# Mutating a minibinder against a Clostridium intestinale protein

The target was the immunity protein 30 domain-containing protein from Clostridium intestinale.

Target sequence: MESDIENIVNKIMNFKPRNDDWFELEEILEELYNSNRAVLGLEAMLRIYERYPDEDNDILWGMLHGIEGIENYEVKVIESIARTPSFFGILMINRMLNAKIYSIENMNLIDILKSVVDNPSATNYVKETANHFISI

Starting binder sequence: MLTREERVAELLEELFDRAVEELDENVDTMTPGDEWNFMRDLRRQYRRIVADSDDDDDYDLYIPLDYFYGRIRELRRRR

Backbone model:
């Protein structure tokens, strides 16, 4: 039981799409969520966004919705953005702003988006997206 | 007379009406796995319906589904 969740989390940590095929990730995430211990995979899922910061597909949208269902996910998203800004990372920040959540543990969410714009590790696509979210 | 786009919209409305009813009946007992499976099945049905549309029609797969994720979160916060 404990080794089963470790294997699931390791599959997420090591996931790489072959030929732009993300379907295997959806199967792994099904295993994770059906384990009813999805919080143990939260960091690994966020690391996928960090490895593929410009990727936008329906599997990664499903993962975003799954992450948002994990209680207290917001702090981990902010930590992920500080490590490596990603499209889905900042998209979750924007979705918090749309829900009228402006800070998490005294960290201002608009300031987090501004820091992405100035982050040399962020891709141009992610910076442009963060600028867009700041202006709306 | 319904166009193809109007027929797709009608099918989507029926899908979402049924999904709302199913969610309202079950949300208090759904595990995270049940939520994942519900949303996965909804995504697949949505994709099947929009795949019948013309290639010139671009349907955003994600925005209509946000309603259901938001509703799950709202209902859990209330009870």
């Amino acid at each position: 039981m404990e080794s089963d969740i470790e294997n699931i989390v390791n599959k997420i940590m090591n996931f790489k799409p072959r030929n732009d095929d993300w379907f295997e990730l959806e199967e792994i995430l099904e295993e994770l969520y059906n384990s009813n211990r999805a919080v143990l995979g939260l960091e690994a899922m966020l690391r996928i966004y960090e490895r593929y910061p410009d990727e936008d597909n329906d599997i990664l949208w499903g993962m975003l919705h799954g992450i948002e269902g994990i209680e207290n996910y917001e702090v981990k998203v902010i930590e992920s953005i500080a490590r490596t800004p990603s499209f889905f990372g900042i998209l979750m920040i924007n979705r918090m702003l749309n829900a009228k959540i402006y800070s998490i543990e005294n960290m201002n969410l608009i300031d987090i988006l501004k820091s992405v714009v100035d982050n040399p590790s962020a891709t141009n696509y992610v910076k442009e997206t963060a600028n867009h979210f700041i202006s709306i | 007379m319904l166009t193809r786009e109007e027929r797709v919209a009608e099918l989507l409305e029926e899908l979402f009406d049924r999904a709302v009813e199913e969610l309202d009946e079950n949300v208090d007992t759904m595990t995270p796995g049940d939520e994942w499976n519900f949303m996965r099945d909804l995504r697949r049905q949505y994709r099947r319906i929009v795949a019948d549309s013309d290639d010139d029609d671009d349907y955003d797969l994600y925005i209509p589904l946000d309603y259901f994720y938001g509703r799950i979160r709202e209902l859990r916060r209330r009870r």

All structures and binding effects below are computed predictions, not measurements.

## Trial 1

P32S + G33S + N37D ranked worse than the starting design, which remained the template. In binder helix 2, P32 had grazed target Y33 and N36, G33 had made a backbone-to-backbone hydrogen bond with target Y33, and N37 had hydrogen-bonded to target N34. The variant could not be placed reliably. Serine may have crowded the close backbone approach, and aspartate may have been repelled by target E30.

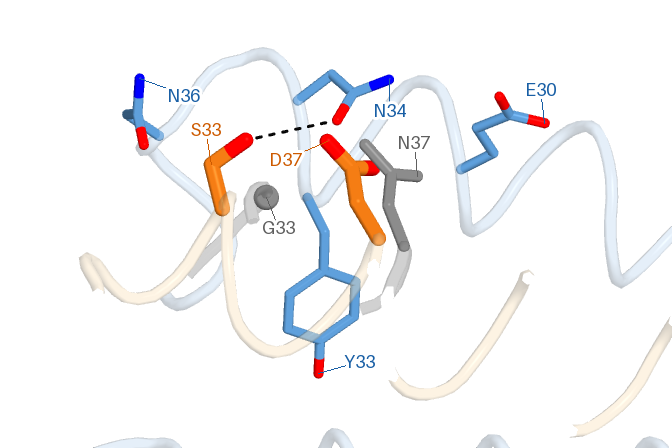
G33S and N37D with target E30, Y33, N34 and N36; in close-ups, old side chains are gray, new ones orange and target residues blue. Each close-up shows one of several predicted models, with close polar atoms joined by dashes; some don't hold up in repeat predictions, and the text doesn't count them.

## Trial 2

L61I + D66E, both in helix 3, left predicted affinity essentially unchanged and was not adopted. Binder E66 preserved the aspartate's hydrogen bond to target H65 and salt bridge with target R95, suggesting that either acid fitted this pose. Isoleucine lost only the leucine's marginal contact with target D58.

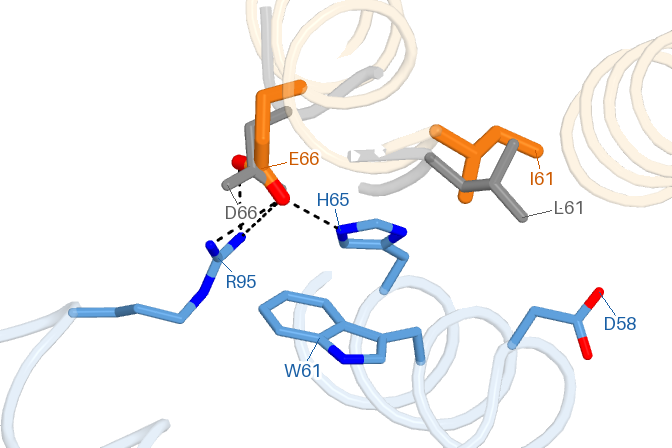
D66E and L61I with target D58, W61, H65 and R95.

## Trial 3

R40Y + R43K + Y69W underperformed in silico and was dropped. Binder R40 had packed against target E26 and paired with E30, binder R43 had paired with E26, and binder Y69 had rested on target H65. No dependable pose emerged. Removing a positive charge that faced two glutamates was one plausible cause.

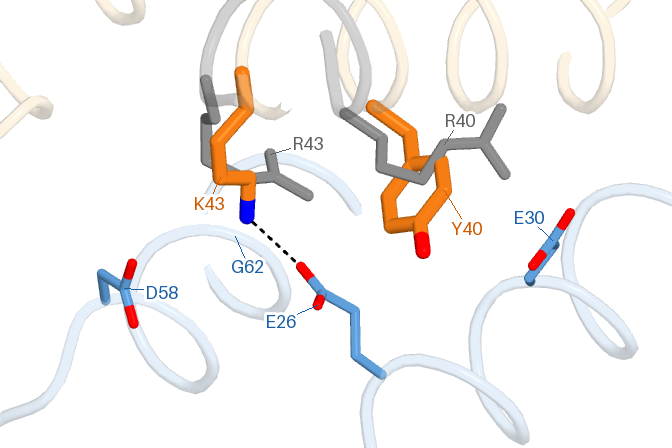
R43K and R40Y with target E26, E30, D58 and G62.

## Trial 4

D66T + Y69H was predicted to weaken binding, so the template stood. Both original residues had contacted target H65, and binder D66 had also paired with target R95. Threonine cannot form that salt bridge and histidine offers less packing surface than tyrosine, although the uncertain pose left these explanations tentative.

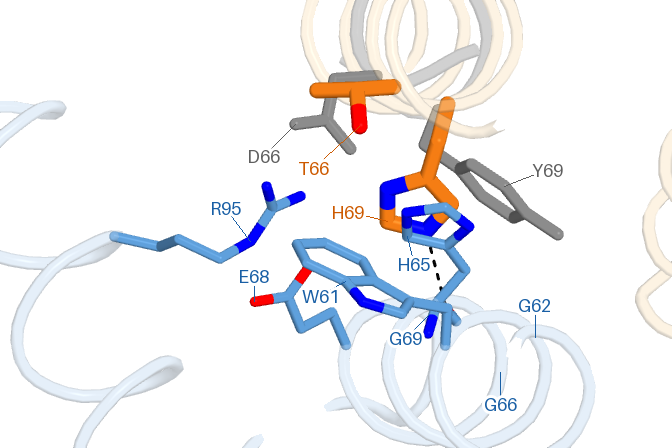
Y69H and D66T with target W61, G62, H65, G66, E68, G69 and R95.

## Trial 5

Predicted affinity decreased with W36Y + Y62R + D66A, and the variant was set aside. Binder W36 had lain against target L29, E30, Y33 and G62, while binder Y62 had packed against target N57 and W61. The new placement was unreliable. A smaller ring may have underfilled the tryptophan's site, and alanine could not keep the salt bridge with target R95.

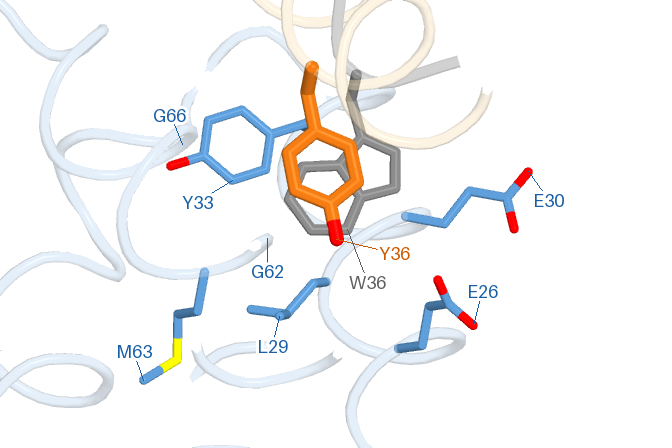
W36Y with target E26, L29, E30, Y33, G62, M63 and G66.

## Trial 6

R43Y + R44N ranked worse and was not retained. Both helix 2 arginines had formed salt bridges with target E26, and their neutral replacements gave no well-defined complex. The result suggested that this acidic patch needed positive charge, without showing which arginine mattered more.

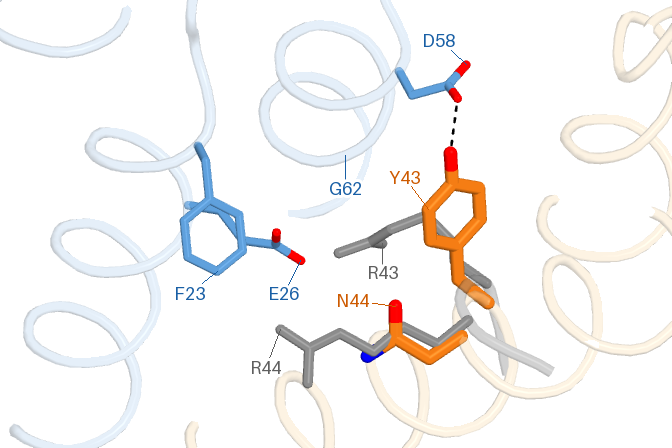
R43Y and R44N with target F23, E26, D58 and G62.

## Trial 7

W36T + Y62L + D66H was expected to hurt binding severely and was discarded. It removed two aromatic rings and the acid facing target R95, and the binder's position became uncertain. Threonine is probably far too small to span target L29, Y33 and G62 as tryptophan had, but the other mutations may have contributed.

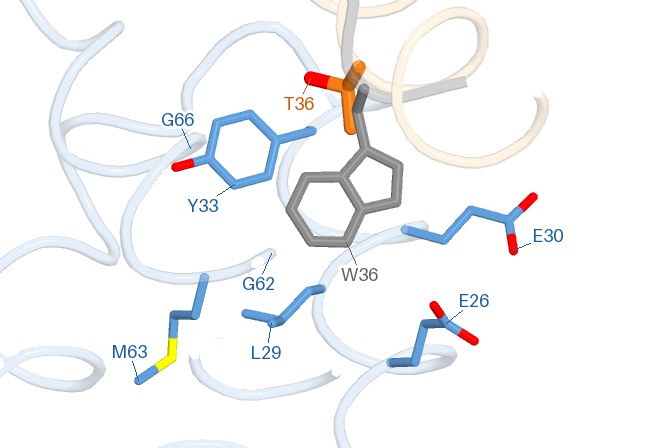
W36T, with the variant laid onto the earlier design's pose, beside target E26, L29, E30, Y33, G62, M63 and G66.

## Trial 8

P32Q + D58E outperformed the starting design in silico and became the template. Where proline had made only glancing contact, binder Q32 packed against target Y33, N36 and A38. It hydrogen-bonded to target N36 through its own backbone and also bonded to the backbone of target R37 and A38. Binder G33 gained a bond to target N36, and binder W36 reached target G66.

Glutamine has a polar side chain and a backbone NH, both absent from proline. It was the likelier contributor, since binder loop position 58 made no persistent contact before or after, but neither mutation was tested alone.

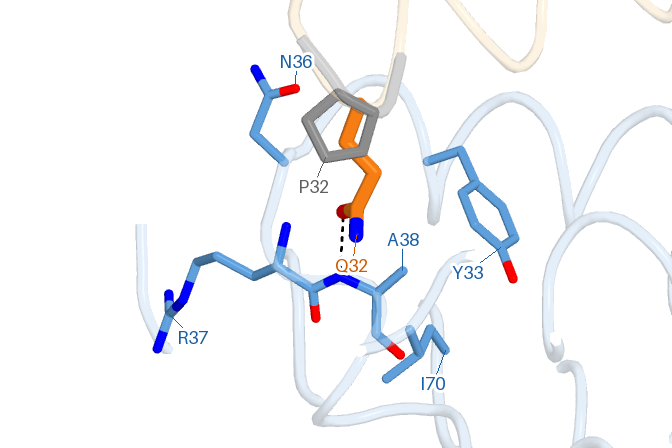
P32Q with target Y33, N36, R37, A38 and I70.

## Trial 9

With G33R + R44F + L61K, predicted affinity decreased sharply, and the template was kept. The variant had no trustworthy placement. Arginine probably obstructed the backbone bonds from binder G33 to target Y33 and N36, while phenylalanine could not replace the salt bridge from binder R44 to target E26. Binder L61 had had no lasting contact to lose.

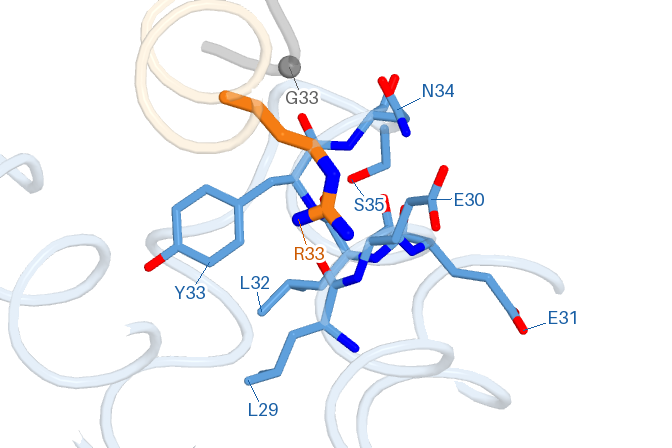
G33R, with the variant laid onto the earlier design's pose, beside target L29, E30, E31, L32, Y33, N34 and S35.

## Trial 10

G33F + N37D + R40L ranked far worse and went no further. With the pose unresolved, two explanations seemed plausible. Phenylalanine added bulk where glycine had approached the target backbone. The other mutations removed the salt bridge to target E30 and traded the hydrogen bond to target N34 for an acid near an already negative surface.

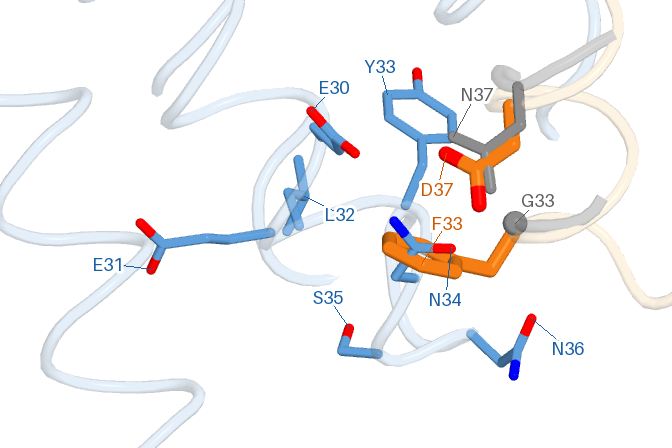
G33F and N37D, with the variant laid onto the earlier design's pose, beside target E30, E31, L32, Y33, N34, S35 and N36.

## Trial 11

R43H + Y69R + R73K was predicted to strengthen binding and was carried forward. The pose shifted. Binder position 43 left target E26 and G62, with histidine packing against target W61 and H65 and hydrogen-bonding to the latter. Binder position 69 exchanged packing on H65 for a salt bridge with target E68, despite lying near the like-charged target R95. Binder K73 bonded to the backbone of E68, which arginine had only brushed.

Binder R40 now paired with target E26, binder M39 met target H65, and binder W36 bonded to the backbone of target G62. Contacts with target M63 and from binder G33 to target N36 were lost. The gain may have reflected this whole rearrangement.

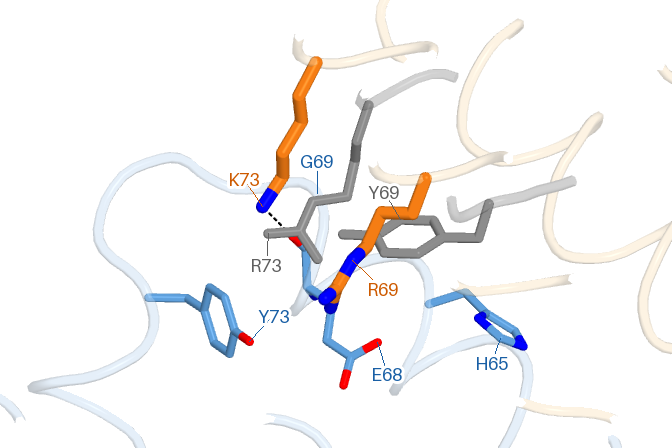
Y69R and R73K with target H65, E68, G69 and Y73.

## Trial 12

R44K + L65A underperformed the new template by a wide margin in silico and was rejected. Binder K44 kept the salt bridge with target E26, and alanine gave up only a faint contact with target H65. Binder W36 lost its hydrogen bond to target G62. These modest changes did not readily explain so large a drop.

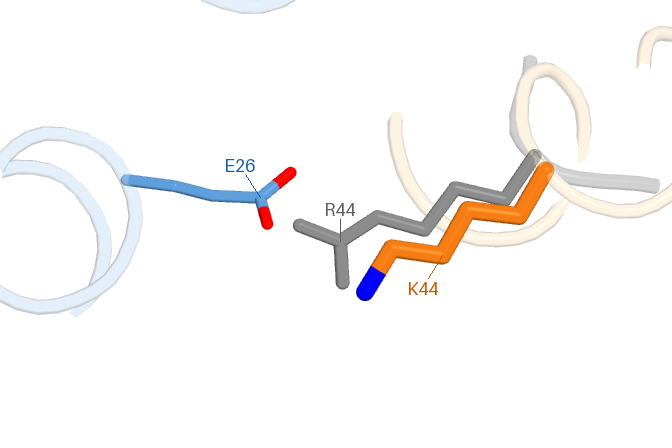
R44K, with the old binder laid onto the new pose, beside target E26.

## Trial 13

R44K + Y62L + L65M was expected to hurt binding and was not kept. Lysine again paired with target E26. Binder L62 packed against target W61, replacing tyrosine's light contacts with target R95 and N98, and binder M65 packed against target H65. However, binder W36 lost target G66, and binder R40 lost its salt bridge with target E30. The shared R44K hinted that arginine's broader hydrogen-bonding group mattered beyond its charge.

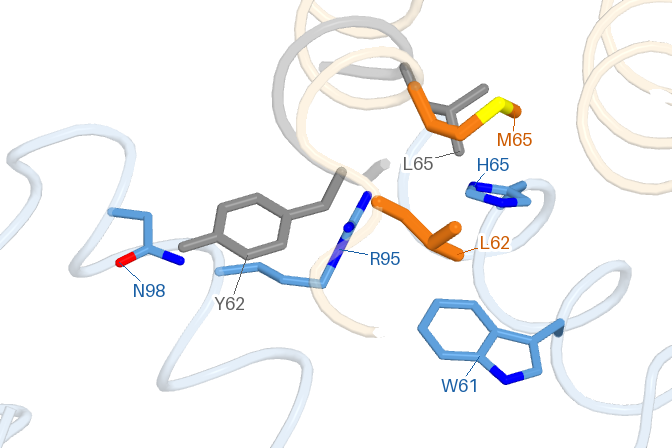
Y62L and L65M with target W61, H65, R95 and N98.

## Trial 14

A large decrease in predicted affinity followed Q32S + G33K + H43S, leaving the template in place. No credible pose was obtained. The serines were probably too short to reproduce the contacts of binder Q32 with target N36, R37 and A38, or of binder H43 with target W61 and H65. Lysine may also have blocked the backbone approach to target Y33.

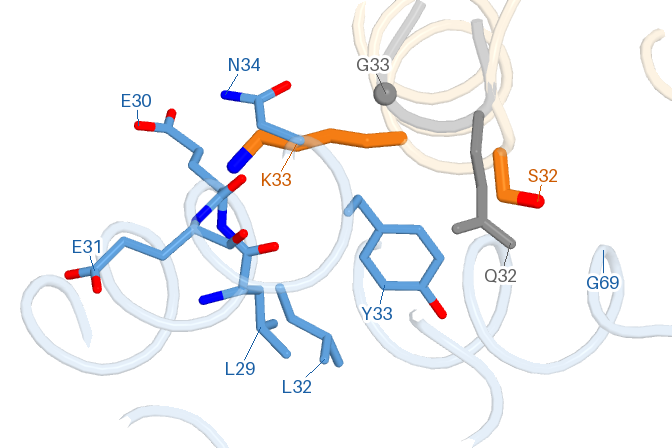
Q32S and G33K, with the variant laid onto the earlier design's pose, beside target L29, E30, E31, L32, Y33, N34 and G69.

## Trial 15

R40M + R44K + R47M was predicted to weaken binding greatly and was dropped. Binder M40 packed against target G62 in place of salt bridges with target E26 and E30. Binder M47 only skimmed target D58, formerly a salt-bridge partner, while binder K44 stayed paired with E26. The W36 hydrogen bond and M39 packing on the binder also disappeared. Methionine apparently supplied length without the charge these acids favored.

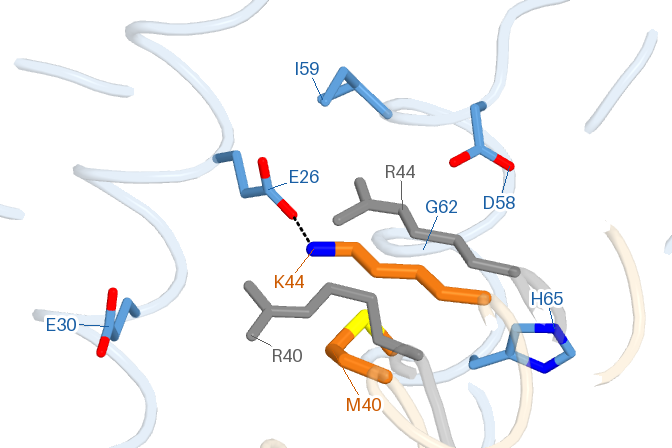
R40M and R44K with target E26, E30, D58, I59, G62 and H65.

## Trial 16

W36K + R47Y + K73H ranked much worse, and the template was unchanged. The binder could not be positioned with confidence. Lysine lacked the flat ring that had covered target L29, E30, Y33, G62 and G66, and tyrosine lacked the charge to pair with target D58. Histidine may also have failed to reach the backbone of target E68.

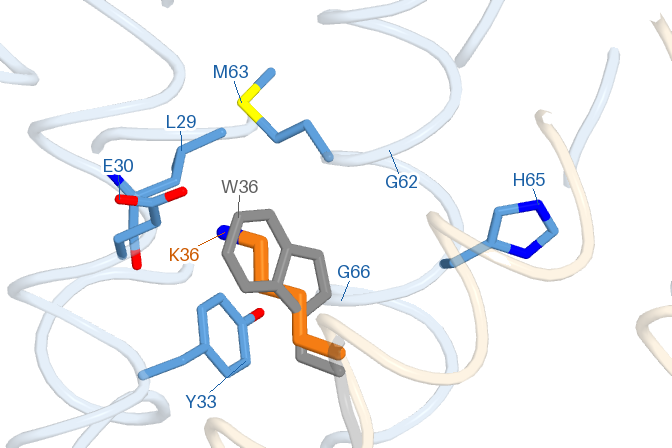
W36K, with the variant laid onto the earlier design's pose, beside target L29, E30, Y33, G62, M63, H65 and G66.

## Trial 17

Q32K + R44Q + D66E underperformed heavily in silico and was discarded. The pose was indeterminate. Lysine may have disrupted the glutamine's hydrogen bonds near target R37, and binder Q44 could not form a salt bridge with target E26. D66E had seemed tolerated in trial 2, but in this template binder D66 lay close to target E68 as well as R95, so repulsion could not be excluded.

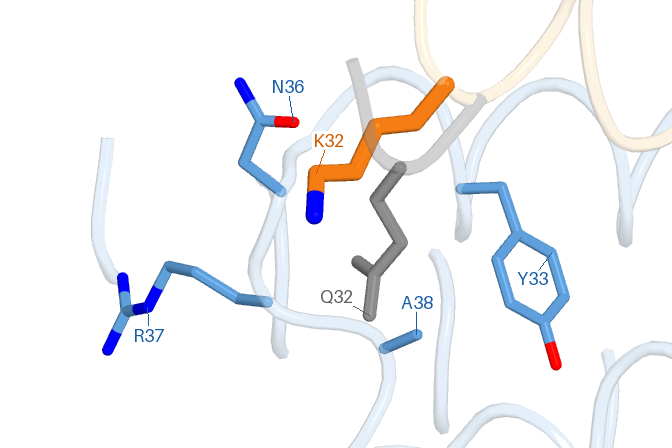
Q32K with target Y33, N36, R37 and A38.

## Trial 18

Predicted affinity increased with N37R + Y62E + L75H, and all three were adopted. Binder N37 had no stable contact in the template, whereas arginine paired with target E30 and hydrogen-bonded to target N34. Binder E62 packed against and hydrogen-bonded to target N98, which tyrosine had scarcely reached. Binder position 75 made no steady contact in either form.

Binder R44 gained a bond to the backbone of target D58, and binder R47 packed against target W61. Binder W36 lost its packing on target G62, and binder D66 its salt bridge with target R95. The new polar contacts plausibly outweighed these losses, though no single mutation could be credited.

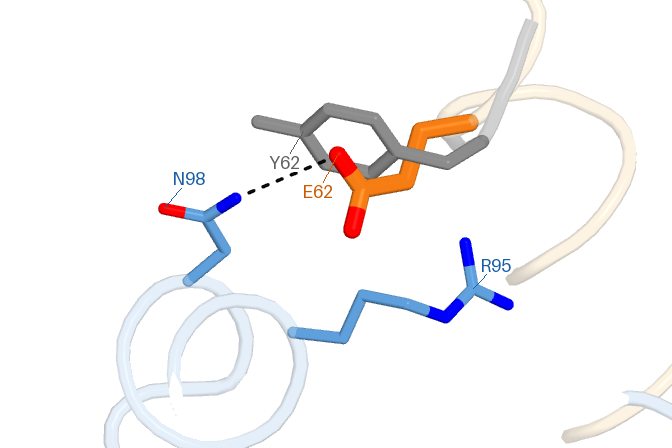
Y62E with target R95 and N98.

## Final design

The trial 18 variant was the best overall, ranking far better than the start with a confidently predicted interface. It carried P32Q + N37R + R43H + D58E + Y62E + Y69R + R73K + L75H.

Final binder sequence: MLTREERVAELLEELFDRAVEELDENVDTMTQGDEWRFMRDLHRQYRRIVADSDDDDEYDLEIPLDYFRGRIKEHRRRR

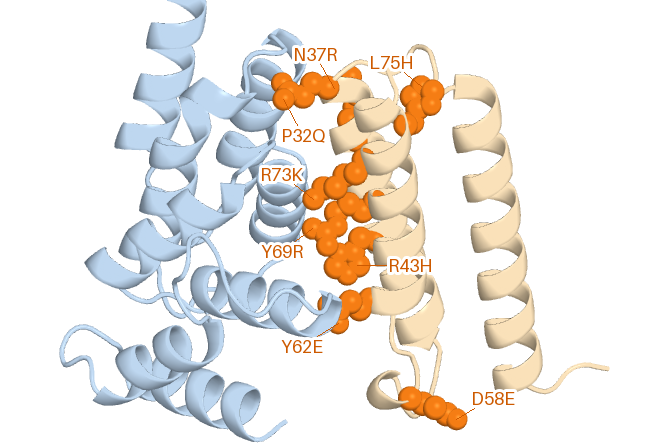
The final complex, with the target pale blue, the binder pale orange and side chains that differ from the start as orange spheres.

## What the predictions favored

Binder helix 2 carried most of the interface. The predictions favored glutamine at 32 to bond with the target's N36–R37 loop and A38, glycine at 33 to let the backbones meet, and tryptophan at 36 to cover target L29, E30, Y33 and G66. Arginines at binder 37, 40, 44 and 47 complemented target E26, E30 and D58, while binder M39 and H43 met target H65, with H43 also reaching W61. In binder helix 3, an acid at 62 suited target N98 and arginine at 69 suited target E68.

The predictions disfavored variants with any side chain at binder 33, a smaller residue at 36, aspartate at 37, neutral residues at 40, 44 or 47, or even lysine at 44. Because every trial combined mutations, these positional preferences remained inferences.